# Changing an antibody against phospholipase A2, round by round

The target was phospholipase A2 from teleost fish.

Target sequence: MNTCVTVFFLAVGLSVVHSLDYRALHQFRAMILCMKPDSWPALDYADYGCYCGLGGSGNPVDELDRCCQVHDQCYSDAMQHPECWPILDNPYTEIYDYTCDEANKKLTCTSSNDECEMFICECDRKAAECFGISTWHPEHEHLPSDRCQ

Starting antibody Fv, numbered sequentially along each chain: VH: DVQLQESGPSLVKPSQTLSLTCSVTGDSITLKYWSWIRKFPGNRLEYMGYVGPGERANYNPSLKSRISITRDTSKNQYYLDLNSVTTEDTATYYCANFSLKYWGQGTLVTVSA VL: DIVLTQSPATLSVTPGNSVSLSCRASQSVYQFLHWYQQKSHESPRLLIKYISQRESGIPSRFRGRGRGTRFRLSINSVETEDFGMYFCQQSFTELSTFGGGTKLEIK

Computed backbone of the complex, before any changes:
């Protein structure tokens, strides 16, 4: 095993892990549950439309799929800043500070966040609130990839 | 508000199948996950499993070979079937939503010869 | 399998005094720790969700705190209506688990 192969595999693995992990972040999951308490986000949004889950291409098929497209881009923008990578690589920690007002379906990223934490918190907040007002269509779960061209 | 109501037999003989129904009012079961929980004599609670969209279900490993949780969205009901019961399955059975905020009243099921 | 260990098993208290109930998880459950009260012949009642968020209608004398693997439920100035069983519950895993419970009884 040589250094070049190891570096390439890790870089590809990190990209895939980032795509999976940001949807599996425990705080993002809790934000979604603030909006939709009886859902299971890791199952409900793991393979939906063209953008909810791994990777993404084509035109979003509905409003929920567009929420995921925007969230994907938001995390892609965060990855342009290497100083934010430790946050993106560690989905099992408390990454940012937020509050949930379940009665009013409102999430707030608090002022205690630094710039990276705030950016990532706002990515998650916007997506979770978007999920909360978007209809989940059963026919768009496990959408065939040829519909995403 | 969501309301849940268990129904079914209160007495089941060993080796038979325990079958319970949860009737849900005030919400549709179609796009959400729904749970069964039981409480043993001695106040131990056990999460049994759930059913959700696409008939997705998952079960407590201690029950995996004996349990089935299903649903009928046209009746807004979901069901528990527990096969091959023994006296150790004597418990109060509850249905609840997935977040465990809304619970049925509970139904005591006794397994006895 | 996440095991929740509650202590003490029984807590005897005179009304008006304050108590603290403990719940320890065998691994981190992050914020996914909740508290329930169950009185005789009643269904469990959600008191506190996500460590510290009181459910609507729960008196302010109930307070939750904790982090990761160690959690506490405090009851300030216990009232006679507070006696019964208390359970912690984790929702971090797909299949929830419950603590063994703490019985709060009159001294």
């Amino acid at each position: 095993m040589n250094t070049c192969v190891t570096v390439f595999f890790l870089a590809v693995g990190l990209s895939v892990v980032h795509s999976l992990d940001y949807r599996a972040l425990h705080q993002f999951r809790a934000m979604i549950l603030c909006m939709k308490p009886d859902s299971w986000p890791a199952l409900d949004y793991a393979d939906y439309g063209c953008y909810c889950g791994l990777g993404g291409s084509g035109n979003p098929v509905d409003e929920l799929d567009r929420c995921c497209q925007v969230h994907d881009q938001c995390y892609s923008d965060a990855m342009q800043h290497p100083e934010c990578w430790p946050i993106l690589d560690n989905p099992y920690t408390e990454i940012y500070d937020y509050t949930c007002d379940e009665a009013n379906k409102k999430l707030t990223c608090t002022s205690s966040n630094d710039e990276c934490e705030m950016f990532i918190c706002e990515c998650d907040r916007k997506a979770a609130e978007c999920f909360g007002i978007s209809t989940w269509h059963p026919e768009h779960e496990h959408l065939p990839s040829d519909r995403c061209q | 508000d969501v309301q849940l109501q268990e129904s079914g037999p209160s007495l089941v003989k060993p080796s038979q199948t325990l079958s319970l129904t949860c009737s849900v009012t005030g919400d549709s079961i179609t796009l959400k996950y729904w749970s069964w929980i039981r409480k043993f004599p001695g106040n131990r609670l056990e999460y049994m499993g759930y059913v959700g969209p696409g008939e997705r279900a998952n079960y407590n490993p201690s029950l995996k070979s004996r349990i089935s949780i299903t649903r009928d969205t046209s009746k807004n009901q979901y069901y528990l079937d527990l096969n091959s019961v023994t006296t150790e399955d004597t418990a109060t059975y509850y249905c609840a939503n997935f977040s465990l905020k809304y619970w049925g009243q509970g139904t005591l099921v006794t397994v006895s010869a | 399998d996440i095991v929740l260990t509650q202590s003490p098993a029984t807590l005897s208290v005179t009304p008006g005094n304050s108590v603290s109930l403990s719940c320890r998880a065998s691994q981190s459950v992050y914020q996914f720790l909740h508290w329930y009260q169950q009185k005789s012949h009643e269904s469990p009642r959600l008191l506190i969700k996500y460590i510290s968020q009181r459910e609507s209608g729960i008196p302010s004398r109930f307070r939750g705190r904790g982090r990761g693997t160690r959690f506490r439920l405090s009851i300030n100035s216990v009232e006679t209506e507070d006696f019964g069983m208390y359970f912690c519950q984790q929702s971090f895993t797909e299949l929830s688990t419950f603590g063994g419970g703490t019985k709060l009884e009159i001294k």

All structures and outcomes here are computed predictions, and none has been tested by experiment.

## Round 1: light F32→V

Light F32→V, in CDR-L1, was strongly disfavored by the calculation. The phenylalanine had rested against the target's helical residues H26, R29 and A30. With valine, the antibody could not be placed reliably on the target, perhaps because a short, branched side chain cannot cover the same surface as a ring.

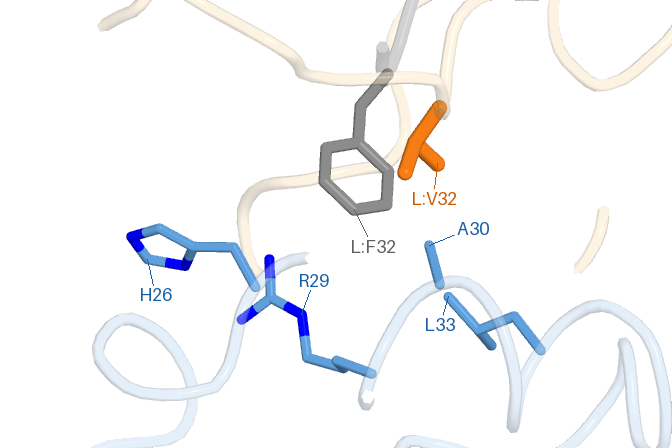
Light F32→V, with the old side chain in gray, the new one in orange, and target H26, R29, A30 and L33 in blue. The close-ups each come from a single predicted structure, whose polar contacts are dashed; the text goes by what most predictions agree on, which may be fewer bonds.

## Round 2: light S91→K

Light S91→K, in CDR-L3, left predicted affinity about the same and was not kept. Both residues hydrogen-bonded to target R29 through their backbone, which may explain why the side chain mattered little. A backbone hydrogen bond between heavy Y33 and target D38 disappeared without evident cost.

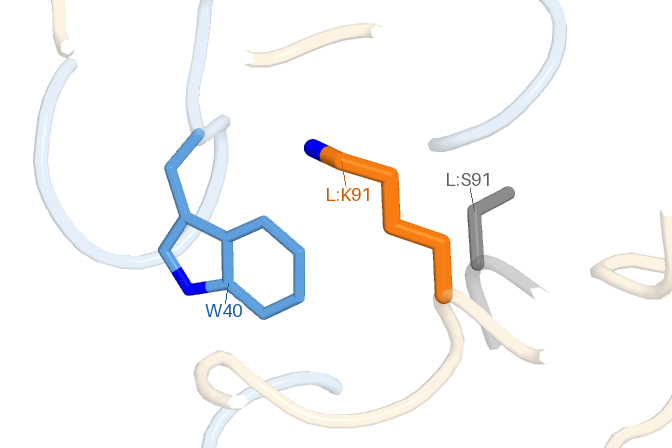
Light S91→K, shown with target W40.

## Round 3: light F32→S

Predicted affinity was far lower with light F32→S. As with valine, removing the ring that lay on target H26, R29 and A30 left no dependable model of the complex. Both a hydrophobic and a polar replacement had now fared badly, suggesting a need for the ring's size and shape.

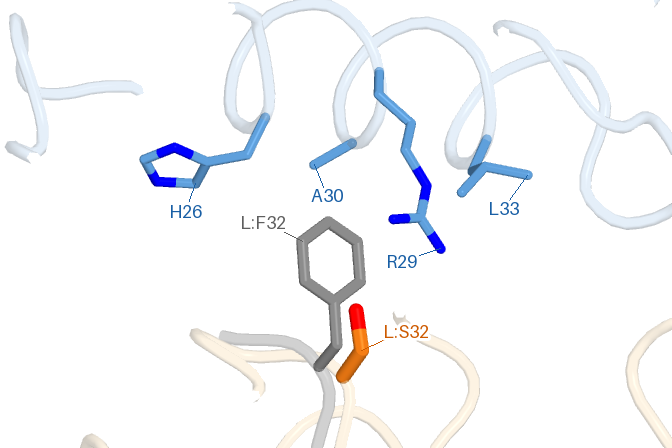
Light F32→S beside target H26, R29, A30 and L33.

## Round 4: light Y50→I

Light Y50→I, in CDR-L2, was predicted to be damaging. Tyrosine had only grazed target L33, and isoleucine only grazed target A30. Elsewhere, light Q31 gained contact with target H26, but heavy Y33 and F98 lost their backbone hydrogen bonds to target D38, and Y33 parted from target S39. The cost may therefore have been indirect, through a shift in how the antibody sat.

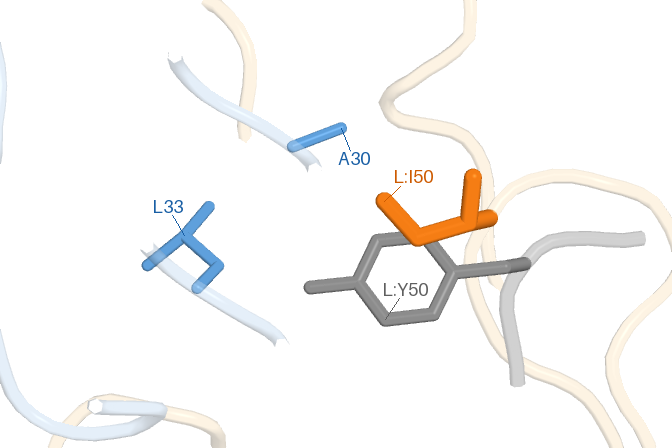
Light Y50→I near target A30 and L33.

## Round 5: heavy N97→I and light E94→V

The calculation strongly disfavored heavy N97→I in CDR-H3 combined with light E94→V in CDR-L3. The asparagine had hydrogen-bonded to target D38, and the glutamate had lain against target W40. Isoleucine's side chain cannot make that bond, but no reliable arrangement emerged to inspect, and neither change could be blamed alone.

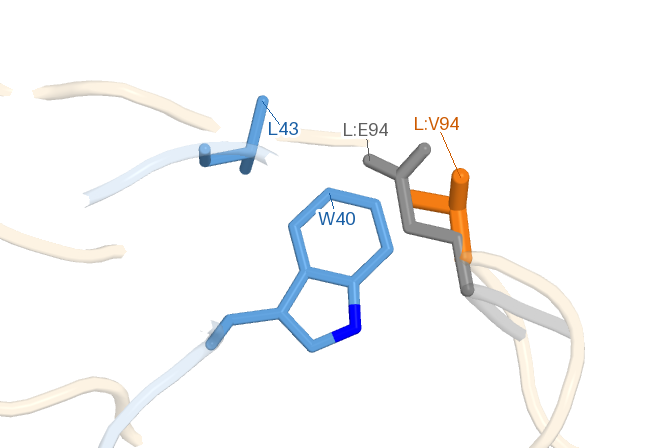
Light E94→V with target W40 and L43.

## Round 6: heavy K32→Q and R56→F

Heavy K32→Q in CDR-H1 and R56→F in CDR-H2 together lowered predicted affinity. Lysine had pressed against target D38, which glutamine scarcely reached. Arginine had touched target L43, whereas phenylalanine found no lasting partner. Heavy Y33 also lost its backbone bond to target D38 and its contact with S39. Removing two positive charges plausibly suited this acidic region poorly.

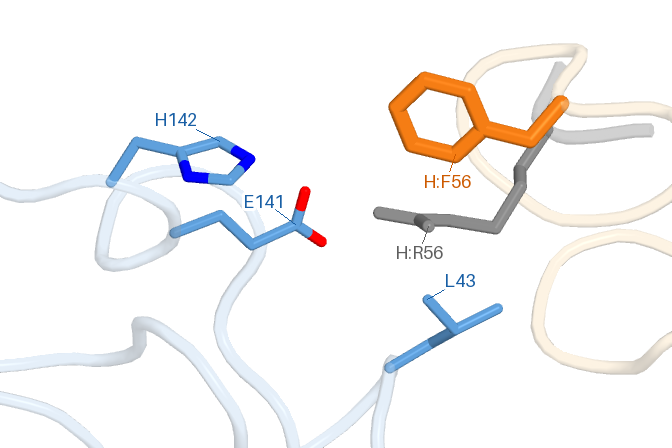
Heavy R56→F with target L43, E141 and H142.

## Round 7: heavy N97→L and F98→Y

Heavy N97→L and F98→Y, neighbors in CDR-H3, were predicted to be damaging as a pair, so the starting antibody remained the best design so far. Leucine still touched target D38 but made no hydrogen bond, and tyrosine kept target W40 while losing D38 and S39. Heavy Y33, Y98 and S99 all lacked the earlier backbone bonds to D38. A new salt bridge from heavy K32 to that aspartate apparently could not replace them.

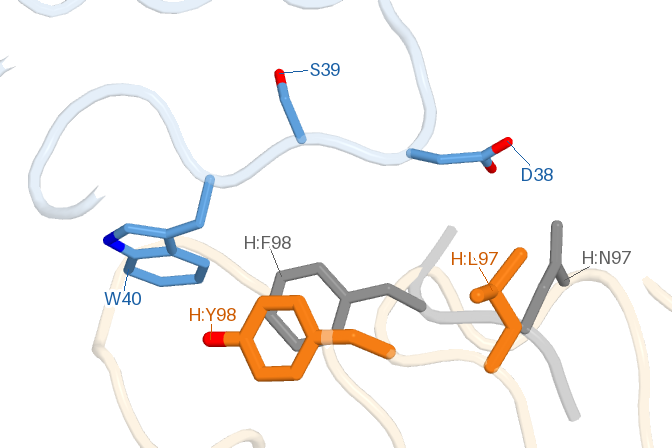
Heavy N97→L and F98→Y beside target D38, S39 and W40.

## Round 8: heavy P53→M and G54→S

Heavy P53→M and G54→S, in CDR-H2, were favored by the calculation, and both were carried forward. Neither original residue had engaged the target consistently. Methionine now laid its long, flexible side chain against target D44 and W136, while serine hydrogen-bonded to target E141. These added contacts probably explained the gain, though the share due to each change was unknown.

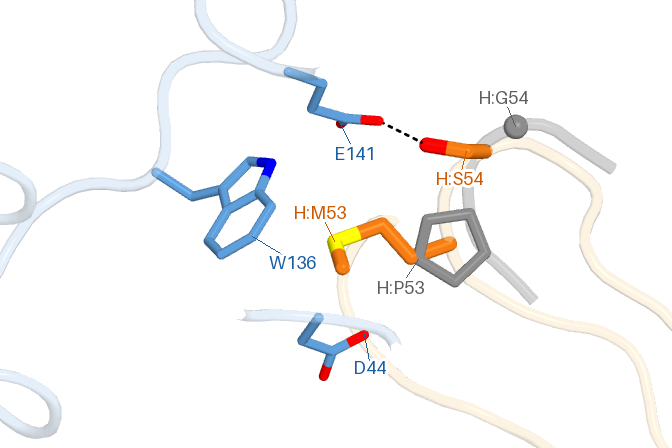
Heavy P53→M and G54→S with target D44, W136 and E141.

## Round 9: light Y30→H

Light Y30→H, in CDR-L1, was predicted to be tolerated, with no gain over the best design so far, and tyrosine stayed. Histidine preserved the contact with target H26 and added one with T93. One ring seemed to serve about as well as the other.

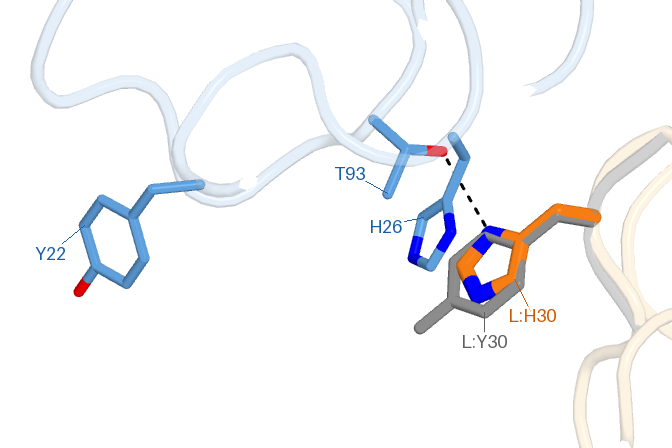
Light Y30→H near target Y22, H26 and T93.

## Round 10: heavy L31→Q

Predicted affinity was higher with heavy L31→Q, in CDR-H1, and the change was kept. Leucine had simply leaned on target W136. Glutamine retained that contact and added a hydrogen bond to the tryptophan's backbone. Its amide likely helped by satisfying a polar group for which leucine's side chain offered no partner.

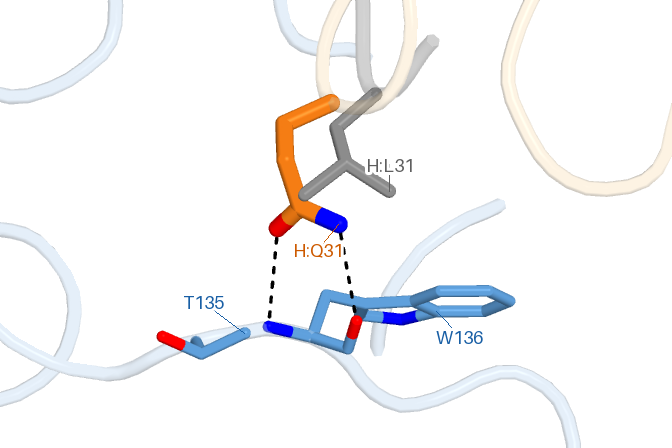
Heavy L31→Q beside target T135 and W136.

## Round 11: heavy F98→S and light F92→D

Pairing heavy F98→S in CDR-H3 with light F92→D in CDR-L3 was about neutral in the calculation, and neither was adopted. Serine held the backbone bond to target D38 but gave up S39 and W40. Aspartate traded contact with target H26 for a salt bridge to R29, and light Q31 gained a hydrogen bond to H26. Meanwhile, heavy Q31 let go of target W136, and heavy S54 lost its bond to target E141. Gains and losses may have canceled.

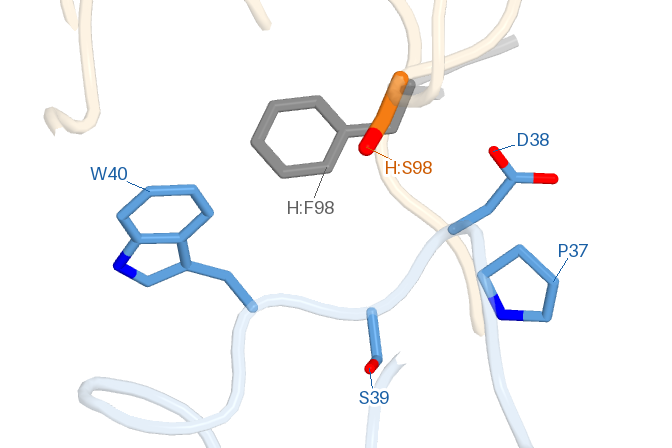
Heavy F98→S with target P37, D38, S39 and W40.

## Round 12: heavy Q31→L and M53→Y

Heavy Q31→L with M53→Y was predicted to be severely damaging and was dropped. Leucine forfeited the hydrogen bond to target W136. Tyrosine still touched W136 and hydrogen-bonded to target D44, and heavy R56 bonded to the backbone of target L43. However, heavy K32 lost contact with target D38, and heavy Y33 lost both its backbone bond there and its contact with S39. Undoing round 10 probably explained part of the drop, and the bulky tyrosine may have displaced its neighbors.

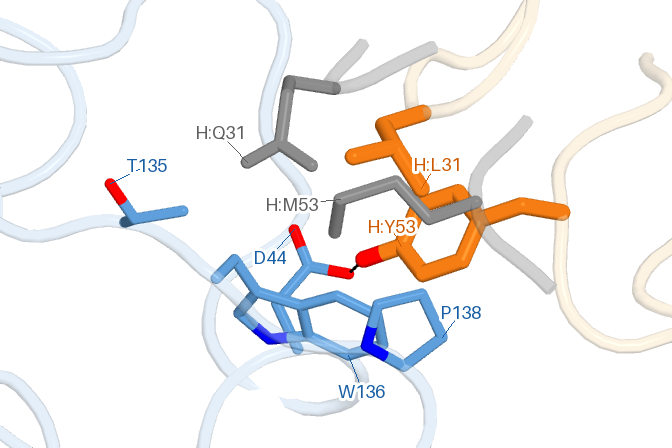
Heavy Q31→L and M53→Y with target D44, T135, W136 and P138.

## Round 13: heavy F98→R

Predicted affinity was essentially unchanged by heavy F98→R, so phenylalanine remained. Arginine lost target S39 but still lay against D38 and W40 and kept the backbone hydrogen bond to D38. That bond had also survived with serine in round 11 and vanished in the disfavored round 7, suggesting that backbone placement mattered more here than an aromatic ring.

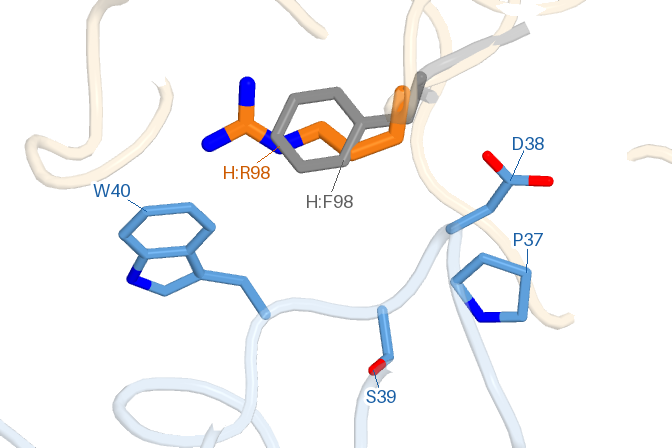
Heavy F98→R beside target P37, D38, S39 and W40.

## Round 14: heavy Q31→T and light F32→Q

Heavy Q31→T and light F32→Q together made predicted affinity much lower. Threonine had no consistent contact where glutamine had held target W136. The new light Q32 merely brushed target R29, A30 and L33, and light F92 came away from target H26. The result fit the earlier sensitivity of light F32, although the heavy change could also have contributed.

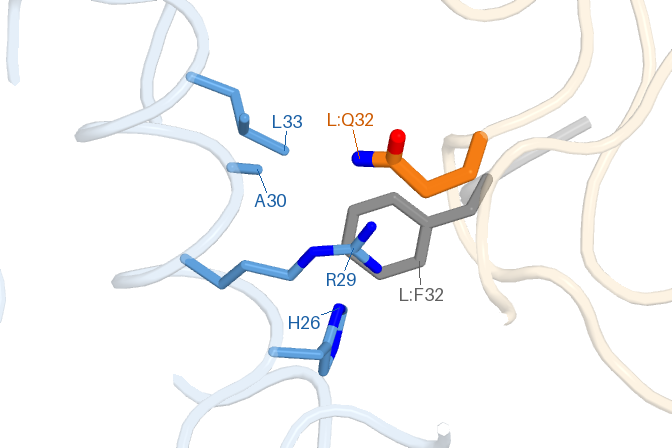
Light F32→Q with target H26, R29, A30 and L33.

## Round 15: light S91→D and F92→D

Light S91→D and F92→D, in CDR-L3, were predicted to be advantageous and joined the best design so far. Position 91 kept its backbone bond to target R29. Position 92 exchanged its own backbone bond to R29 and its contact with target H26 for a salt bridge to R29, while light F32 gained contact with target L33. Negative charge beside the arginine was a plausible cause, but neither aspartate was tested alone.

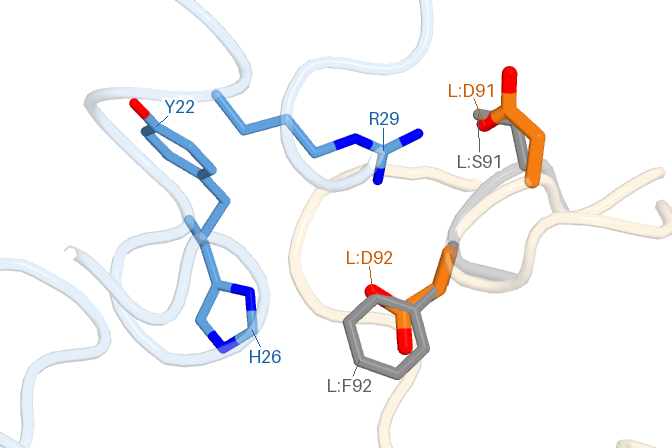
Light S91→D and F92→D near target Y22, H26 and R29.

## Round 16: heavy Q31→L and M53→Y

Tried with the two light-chain aspartates in place, heavy Q31→L and M53→Y were again strongly disfavored by the calculation. Leucine touched target W136 and P138 without glutamine's hydrogen bond, and tyrosine bonded to target D44. Heavy Y33 and R56 gained interactions with target L43, as did light Q31 with target A30. Yet heavy K32 and Y33 lost the same contacts with target D38 and S39 as in round 12, suggesting a disturbance that the new light chain could not offset.

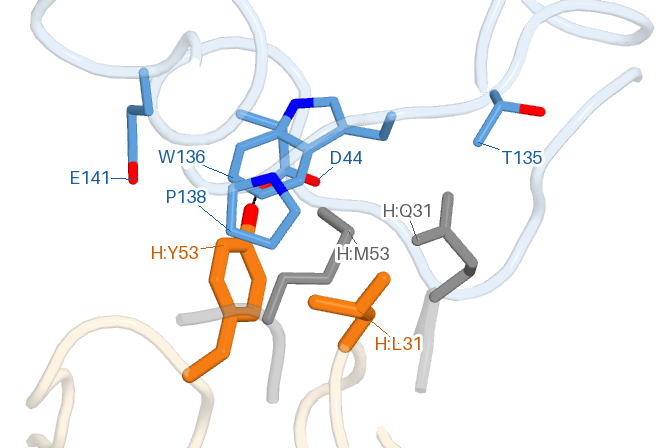
Heavy Q31→L and M53→Y with target D44, T135, W136, P138 and E141.

## The final design

The best design overall came from round 15. It carried heavy L31→Q, P53→M and G54→S, plus light S91→D and F92→D. Its predicted affinity was far higher than the starting antibody's, and its interface was modeled with confidence.

Final sequence: VH: DVQLQESGPSLVKPSQTLSLTCSVTGDSITQKYWSWIRKFPGNRLEYMGYVGMSERANYNPSLKSRISITRDTSKNQYYLDLNSVTTEDTATYYCANFSLKYWGQGTLVTVSA VL: DIVLTQSPATLSVTPGNSVSLSCRASQSVYQFLHWYQQKSHESPRLLIKYISQRESGIPSRFRGRGRGTRFRLSINSVETEDFGMYFCQQDDTELSTFGGGTKLEIK

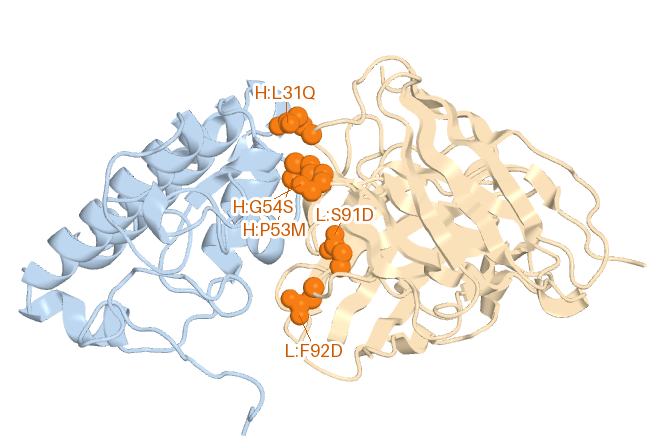
The whole final complex, with the target in pale blue, the antibody in pale orange, and side chains that differ from the start as orange spheres.

## What this target wants from a binder

The predictions favored phenylalanine at light 32, covering target H26, R29, A30 and L33. Beside it, they favored aspartates at light 91 and 92, with the latter forming a salt bridge to target R29.

Around target D38, they favored a hydrogen-bond network from heavy N97, S99 and the backbones of heavy 33 and 98. Heavy 98 itself tolerated arginine, much as light 30 tolerated histidine.

Toward target D44, W136 and E141, the preferred heavy-chain set was glutamine at 31 to reach the target backbone, flexible methionine at 53 and small, polar serine at 54. Heavy R56 completed it with salt bridges to both acidic residues in the final model.

The clearest thing to avoid was a smaller, nonaromatic residue at light 32, and isoleucine at light 50 was also costly despite scant direct contact. Other warnings came only from paired changes: hydrophobic residues at heavy 97, removal of the positive charges at heavy 32 and 56, and tyrosine at heavy 53 alongside leucine at 31. Designs that lost several contacts around target D38 and S39 were disfavored even when they gained others.